The chemical problem at this site was one of mixed character: across a loop, a strand and a helical face, hydrophobic side chains lay among charged ones and exposed backbone. A binder had to cover the nonpolar surface without burying polar groups unpartnered. The target was a YbaB/EbfC DNA-binding family protein from Nocardia, and the binder a nanobody. All structures and outcomes were computed, and none was measured.

Target sequence: MSNPVMDEIEARARRALNRLRDLGDEMAKVRARESSEDGAVTVEVDGSGALRDLRFTSAVSRMSPGEFEQVVVSTAHRAAAEAMARMGALITEFNEESAAQT

Starting nanobody: EVQLVESGGGLVQPGGSLRLSCAASGRTSNVIVMGWYRQAPGKGRELVAGINVISGSTGYADSVKGRFTISRDNAKNTLYLQMNSLRPEDTAVYYCAFYVLLSLSSPSGLLSYWGQGTLVTVSS

Backbone model:
Amino acid sequence: MSNPVMDEIEARARRALNRLRDLGDEMAKVRARESSEDGAVTVEVDGSGALRDLRFTSAVSRMSPGEFEQVVVSTAHRAAAEAMARMGALITEFNEESAAQT
Amino acid sequence: EVQLVESGGGLVQPGGSLRLSCAASGRTSNVIVMGWYRQAPGKGRELVAGINVISGSTGYADSVKGRFTISRDNAKNTLYLQMNSLRPEDTAVYYCAFYVLLSLSSPSGLLSYWGQGTLVTVSS
């Protein structure tokens, strides 16, 4: 025969774990994609800031090495900043939900 | 740290072929682009061909499309450029370059490593 007090404790623990897993799943789906002004360079990153995709057009062949480096870094920075903003929004929503449930 | 050494340059007649090699030493898992540049006398360095390590795609300057092929051998840590149908205007010092991404949030987060170059002369 089940123990009602122990069943409720287990249910609360399970619900908390599911909410954390769901947050983790949503964070794992975050992607941000940015392109340079002329579209020559496109960078995609995930929520951890890892590089997920990098694309070039033929316009990069006309860049000096210094120009290429600068365009890649500035495009990647914008993509990373957007990914971090989306991660922050997910965390804020999670915290607001937790406060509403108390 | 990456060290790059090019080889395979030389004198060749128009219409001929050469294969350039770039041997890399050192360890980095953060290389995102490998490429060949060339510099003709009195000119700046121009991109000839590149490999996007993230996507696996290759790209070429318009002046060499259909004639040059970039490839690599990951087991030997070597980058290649097969040059066919060579023309006098292909005469240049050829450099290989590896781009290493250290950080997405720093202006200095992308480093480039270069070899010393190998001379290709296309002349009758």
């Amino acid at each position: 025969m089940s123990n009602p007090v122990m069943d409720e404790i287990e249910a609360r623990a399970r619900r908390a774990l599911n909410r954390l897993r769901d947050l983790g799943d949503e964070m794992a789906k975050v992607r941000a994609r940015e392109s340079s002004e002329d579209g020559a360079v496109t960078v995609e990153v995930d929520g951890s800031g890892a590089l997920r995709d990098l694309r070039f057009t033929s316009a990069v062949s006309r860049m000096s090495p210094g120009e290429f480096e600068q365009v890649v870094v500035s495009t990647a920075h914008r993509a990373a900043a957007e990914a971090m903003a989306r991660m922050g929004a997910l965390i804020t929503e999670f915290n607001e939900e937790s406060a509403a449930q108390t | 740290e990456v060290q790059l050494v090019e080889s395979g340059g030389g004198l060749v007649q128009p219409g001929g072929s050469l294969r350039l090699s770039c041997a890399a030493s050192g360890r980095t898992s953060n290389v995102i682009v490998m490429g060949w540049y060339r510099q003709a006398p009195g000119k700046g360095r121009e991109l000839v061909a590149g490999i996007n390590v993230i996507s696996g795609s290759t790209g070429y300057a318009d002046s060499v499309k259909g004639r040059f092929t970039i490839s690599r051998d990951n087991a030997k840590n070597t980058l290649y450029l097969q040059m066919n149908s060579l023309r006098p205007e292909d005469t240049a010092v050829y450099y290989c370059a590896f781009y290493v991404l250290l950080s997405l949030s720093s202006p200095s987060g992308l480093l480039s490593y270069w070899g010393q170059g190998t001379l290709v002369t296309v002349s009758s």

Residues are numbered sequentially along each chain, not by an antibody scheme. Each trial was compared with the working design, the best up to that point.

## Trial 1: position 101

Tyrosine in place of Leu101 was evaluated, and the resulting binder was predicted to be about as tight as the working design. This CDR3 residue still packed against the target's Leu51 and added a hydrogen bond to the Gly49 backbone. Losses elsewhere, including a backbone bond between binder Leu104 and target His77, may have offset that gain. The change was not kept.

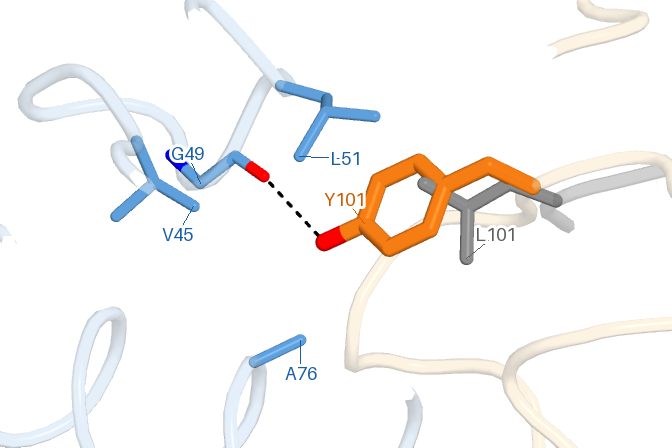
Tyrosine in place of Leu101 near target Gly49 and Leu51, with the old side chain gray, the new one orange and target residues blue. Each close-up shows one of several predicted models, with close polar atoms joined by dashes; the text goes by what most predictions agree on, which may be fewer bonds.

## Trial 2: position 52

The predicted effect of lysine in place of Asn52 was a large reduction in binding. In CDR2, asparagine had hydrogen-bonded to the backbone of the target's Leu54 and rested against Phe56. The variant could not be placed reliably, but a long, charged side chain plausibly did not fit so close to the strand. Asparagine stayed.

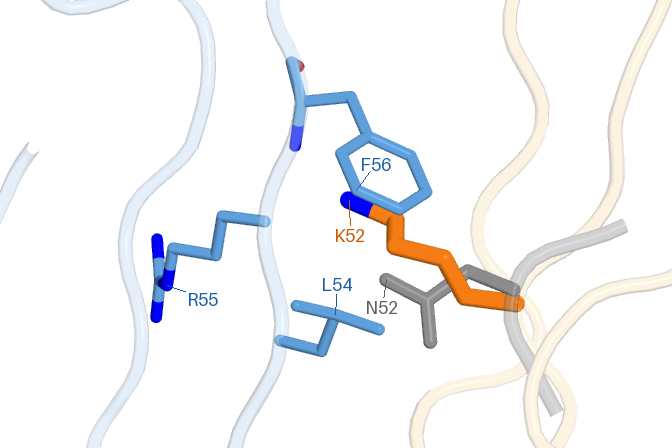
Lysine in place of Asn52, with target Leu54, Arg55 and Phe56.

## Trial 3: position 52

The binder was given glycine in place of Asn52, and predicted binding declined. Glycine lost the bond to the target's Leu54 backbone and only grazed Phe56. A new bond from binder Ser55 to target Asp53 apparently did not compensate, and the change was dropped.

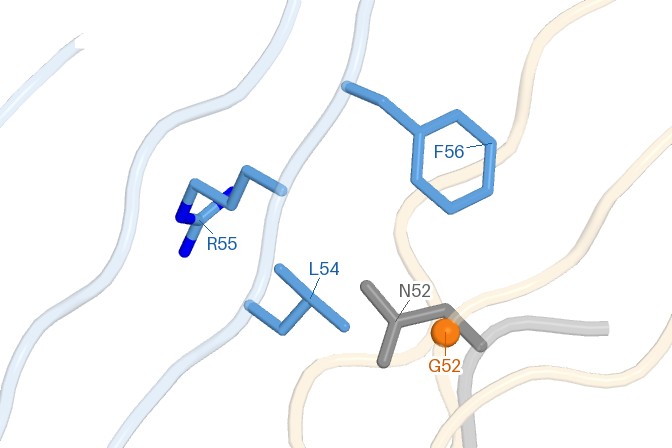
Glycine in place of Asn52, with target Leu54, Arg55 and Phe56.

## Trial 4: position 103

Predicted binding with leucine in place of Ser103 improved. The CDR3 serine had made no lasting contact, whereas leucine packed against the target's Leu51 and Ala76, and binder Leu101 also reached Ala76. Covering this nonpolar patch probably outweighed the contacts that binder Leu104 and Leu110 gave up. This variant became the working design.

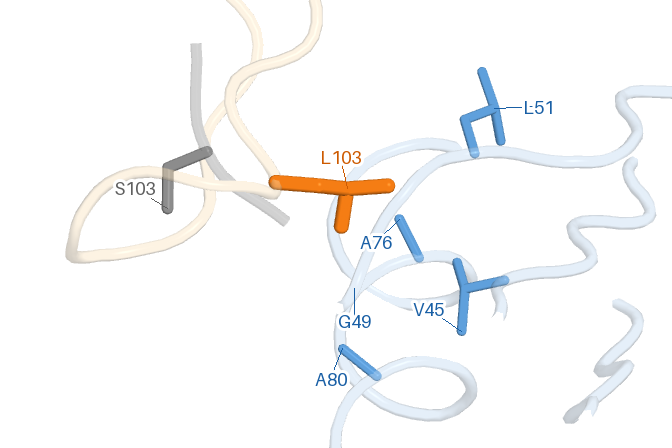
Leucine in place of Ser103, with target residues including Leu51 and Ala76.

## Trial 5: position 52

Serine in place of Asn52 gave a binder predicted to be about as tight as the working design. Serine preserved both the bond to the target's Leu54 backbone and the contact with Phe56, suggesting that a compact hydrogen-bonding group was what mattered here. The binder shifted, gaining contacts with target Arg55 and Val60 while its Leu101 and Leu103 left Ala76. The change was not adopted.

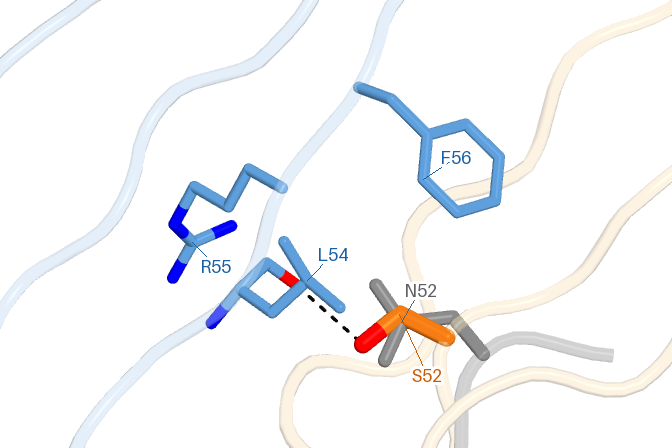
Serine in place of Asn52, with target Leu54, Arg55 and Phe56.

## Trial 6: position 57

The effect of threonine in place of Ser57 on predicted binding was neutral. Neither residue engaged the target consistently from this CDR2 position, so the extra methyl group presumably had little to act on. Serine remained.

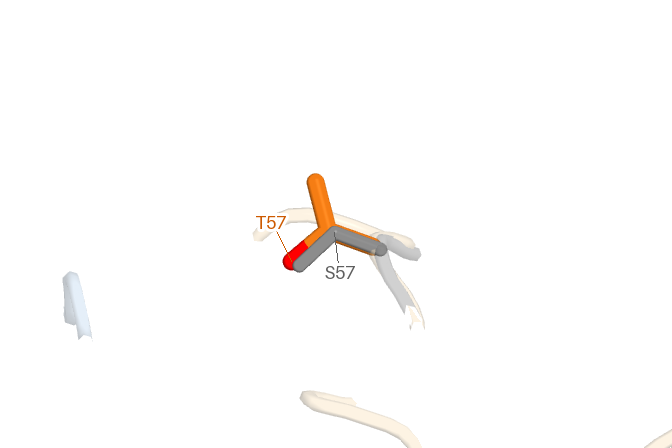
Threonine in place of Ser57, with no target residue near enough to be drawn.

## Trial 7: positions 52, 100 and 101

Three changes were made: serine in place of Asn52, alanine in place of Val100 and tyrosine in place of Leu101. Predicted binding declined. The binder shifted; Ser52 held the target's Leu54 backbone without packing on Phe56, and Tyr101 met Leu51 but, like binder Leu103, no longer reached Ala76. Position 100 had no stable target contact with either residue. Valine might have supported the CDR3 loop, but its role was not isolated. The set was discarded.

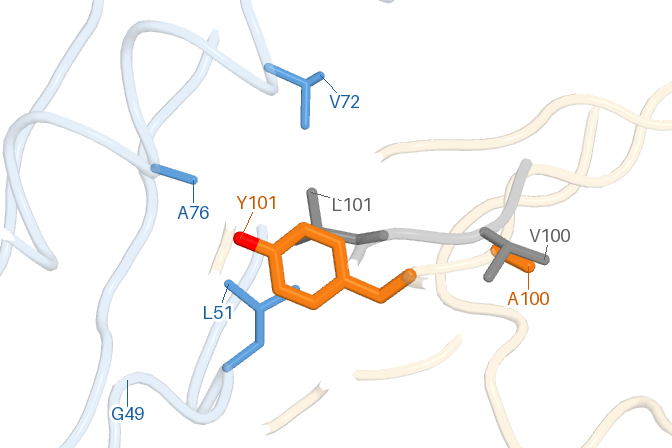
Tyrosine in place of Leu101 and alanine in place of Val100, with target Gly49, Leu51, Val72 and Ala76.

## Trial 8: position 112

Predicted binding with tyrosine in place of Ser112 worsened sharply. The CDR3 serine had hydrogen-bonded to Glu69 on the target's helix, and no dependable complex emerged for the variant. Tyrosine also carries a hydroxyl, but on a bulky ring that probably could not present it at the same spot. Serine was retained.

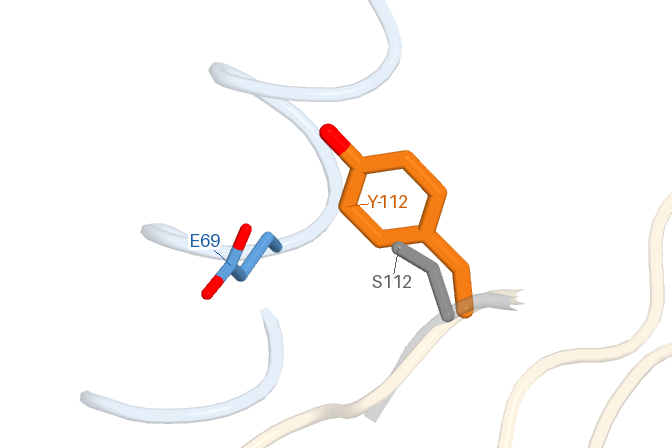
Tyrosine in place of Ser112, with target Glu69.

## Trial 9: position 32

Leucine in place of Ile32 was evaluated, and the binder was predicted to be far looser than the working design. The CDR1 isoleucine had packed against the target's Leu54, while the variant's placement was uncertain. Since the two residues are isomers, shape was the likelier cause than hydrophobicity: leucine branches one carbon farther from the backbone. The change was dropped.

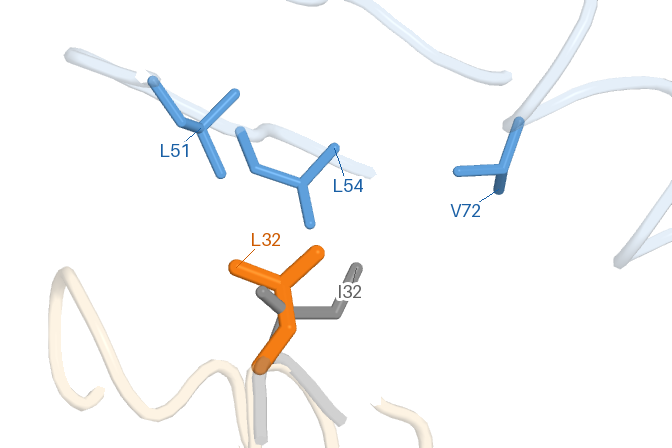
Leucine in place of Ile32, with target Leu51, Leu54 and Val72.

## Trial 10: position 54

The predicted effect of tyrosine in place of Ile54 was a reduction in binding. From CDR2, isoleucine had packed against the target's Leu51, Asp53 and Leu54. Tyrosine kept Asp53 and bonded to the Arg52 backbone but left both leucines, apparently a poor exchange of nonpolar packing for a hydrogen bond. Isoleucine stayed.

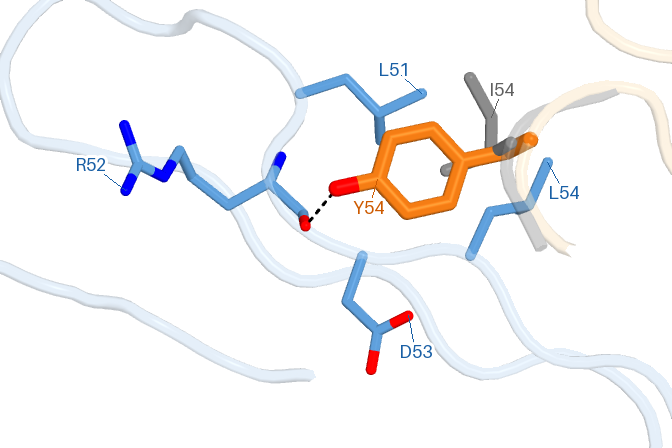
Tyrosine in place of Ile54, with target Leu51, Arg52, Asp53 and Leu54.

## Trial 11: position 55

The binder received valine in place of Ser55, with little change in predicted binding. The CDR2 serine had only brushed the target's Leu54, and valine made similarly glancing contact with Asp53, Leu54 and Arg55, probably burying too little to matter. It was not kept.

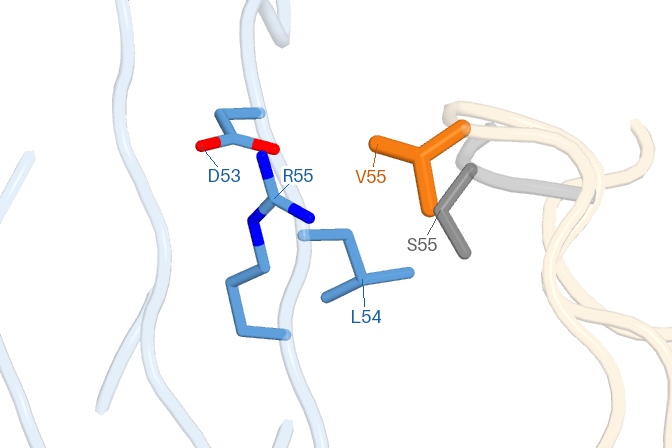
Valine in place of Ser55, with target Asp53, Leu54 and Arg55.

## Trial 12: positions 32, 52 and 101

With valine in place of Ile32, serine in place of Asn52 and tyrosine in place of Leu101, predicted binding improved. Val32, branched like isoleucine but smaller, packed against the target's Leu51 as well as Leu54. Ser52 maintained asparagine's contacts, and Tyr101 bonded to the target's Gly49 backbone, although it and Leu103 no longer reached Ala76. Binder Ser55 added a bond to the target's Leu54 backbone.

The serine and tyrosine had each been neutral alone, and valine was never tested alone, so the gain could be assigned only to the combination. All three entered the working design.

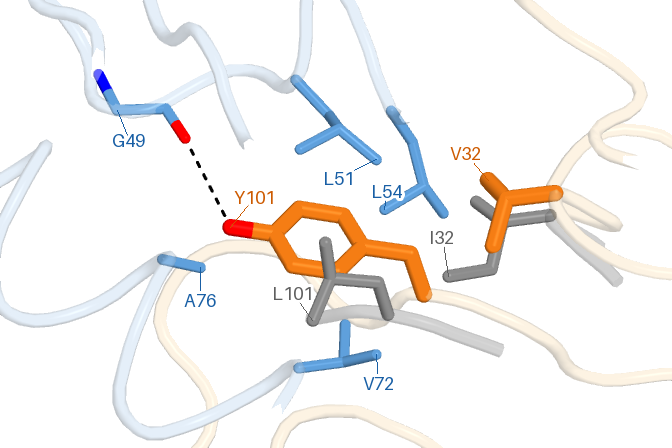
Tyrosine in place of Leu101 and valine in place of Ile32, with target residues including Gly49, Leu51 and Leu54.

## Trial 13: position 108

Proline in place of Ser108 gave a binder predicted to be roughly as tight as the working design. Both residues merely skimmed the target's Val73, suggesting that this peripheral CDR3 position tolerated a stiffer backbone without profiting from it. Serine remained.

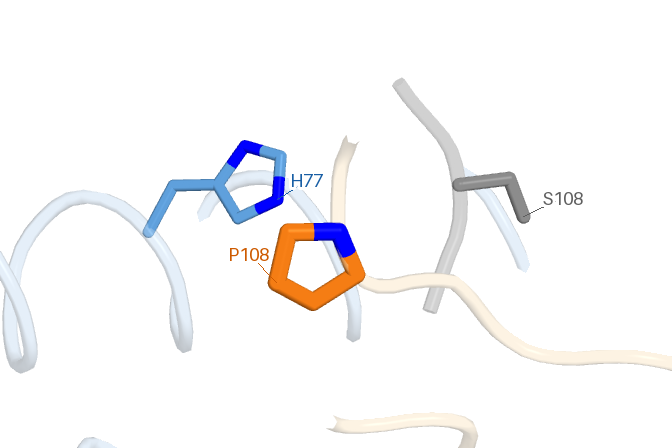
Proline in place of Ser108 near target His77, with the old binder overlaid on the new pose.

## Trial 14: positions 53, 54 and 57

The joint effect of threonine in place of Val53, leucine in place of Ile54 and threonine in place of Ser57 on predicted binding was neutral. Position 53 still had no firm contact, and leucine reproduced isoleucine's packing against target Leu51 and Asp53. Ser57 had by now formed a bond to the target's Phe56 backbone, which threonine traded for packing on Arg55. Binder Tyr101 likewise traded its Gly49 bond for contact with Ala76. These exchanges seemed to balance, and none was adopted.

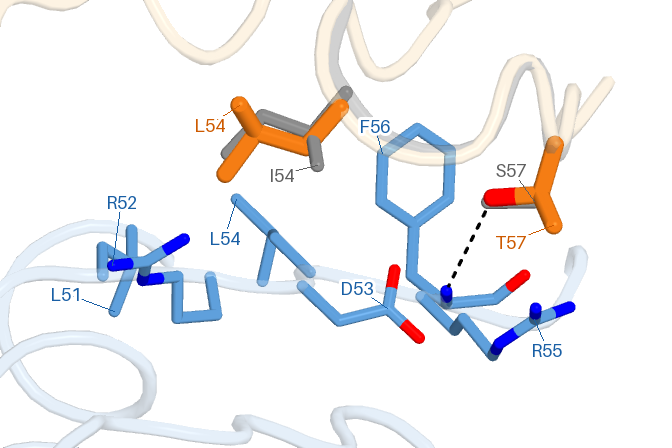
Leucine in place of Ile54 and threonine in place of Ser57, along target Leu51 to Phe56.

## Trial 15: positions 55, 59 and 99

Three changes were made: glutamine in place of Ser55, aspartate in place of Gly59 and glycine in place of Tyr99. Predicted binding declined steeply, and no trustworthy pose was obtained. Ser55 had bonded to the target's Leu54 backbone, Gly59 had lain lightly against target residues 56 to 58, and Tyr99 in CDR3 had packed on Phe68 and Glu69. Losing the aromatic ring or crowding the strand could each have been responsible. The set was discarded.

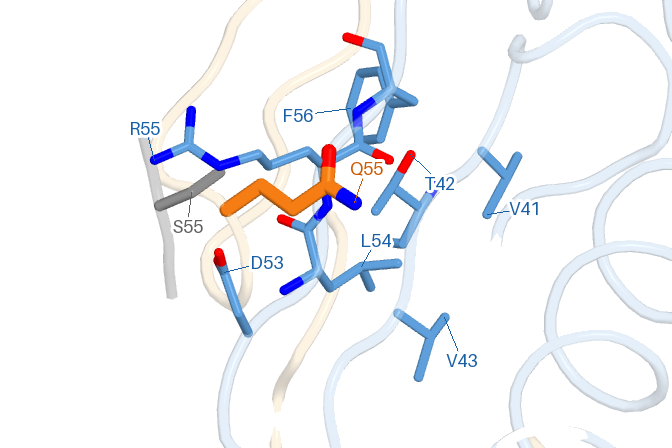
Glutamine in place of Ser55 near target Asp53 to Phe56, with the variant overlaid on the earlier design's pose.

## Trial 16: position 59

Predicted binding with alanine in place of Gly59 held. The methyl group turned light CDR2 contacts into packing against the target's Phe56 and Ser58, so there seemed to be room for it but little to gain. Glycine stayed.

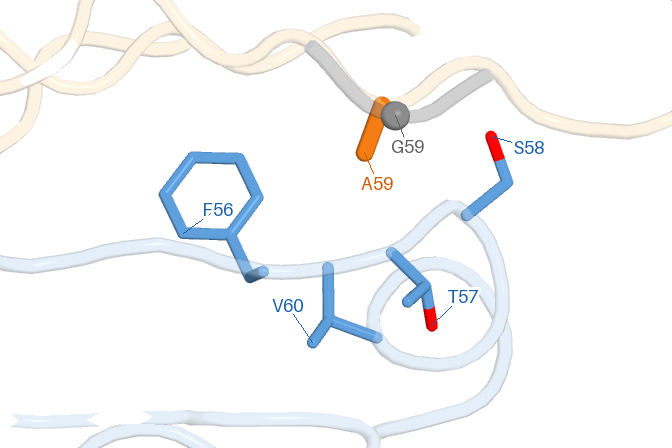
Alanine in place of Gly59, with target Phe56, Thr57, Ser58 and Val60.

## Trial 17: position 110

Histidine in place of Leu110 was evaluated, and the binder was predicted to be much looser than the working design. The CDR3 leucine had packed against the target's Glu69 and Val72; histidine lost Val72 and scarcely reached Glu69. A polar ring was probably poor cover for this stretch of helix, and the change was not kept.

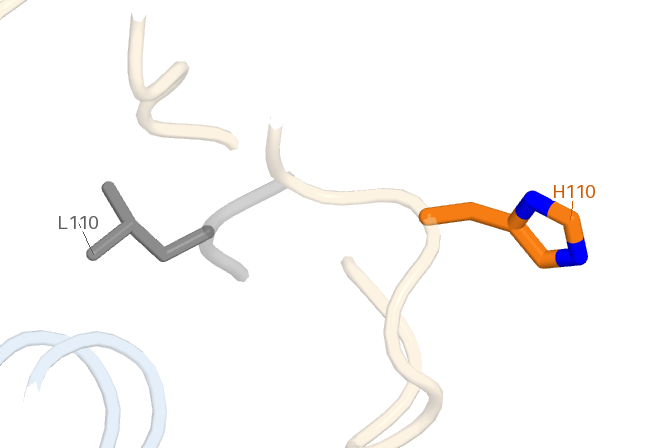
Histidine in place of Leu110, with the old binder overlaid on the new pose and no target residue near enough to be drawn.

## The final design

The best design overall came from trial 12 and carried Val32, Ser52, Tyr101 and Leu103. Its interface was modelled with confidence, and its predicted binding was far better than that of the starting nanobody.

Final sequence: EVQLVESGGGLVQPGGSLRLSCAASGRTSNVVVMGWYRQAPGKGRELVAGISVISGSTGYADSVKGRFTISRDNAKNTLYLQMNSLRPEDTAVYYCAFYVYLLLSSPSGLLSYWGQGTLVTVSS

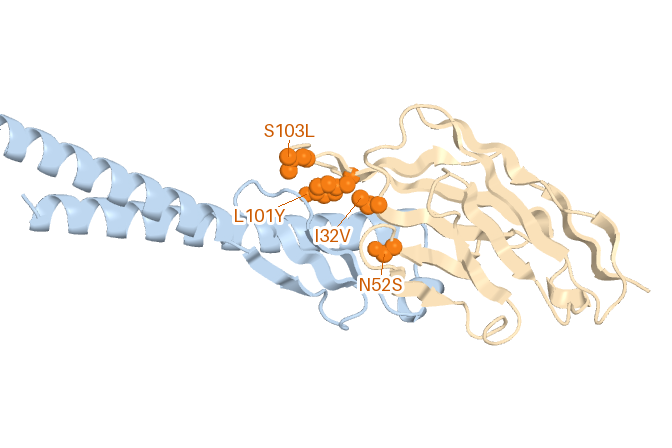
The final complex, with the target pale blue, the binder pale orange and side chains that differ from the start as orange spheres.

## What the predictions favored

Against the target's loop and strand, the predictions favored well-shaped hydrophobic residues interleaved with small polar ones. Binder Val32, Val33, Ile54 and Tyr101 together covered target Leu51, Leu54 and Phe56, while Ser52, Ser55 and Ser57 bonded to the strand backbone. Position 32 appeared to need branching next to the backbone, position 52 serine or asparagine, and position 54 an aliphatic side chain. Leucine was preferred to serine at 103, although it finally lay against target Gly49 rather than Ala76.

On the helical face, the predictions favored binder Leu110 against target Val72 and the short hydroxyl of Ser112 at Glu69. Binder Tyr99 on target Phe68, and framework Tyr37, Leu47 and Trp114 on target Val60, Ser61 and Pro65, completed the interface, though none was varied alone.

The changes to avoid, by prediction, were leucine at 32, lysine or glycine at 52, tyrosine at 54 or 112, and histidine at 110. Modest single changes at 55, 57, 59 and 108 made little difference, and an added hydrogen bond was no assurance of a predicted gain when it cost nonpolar packing.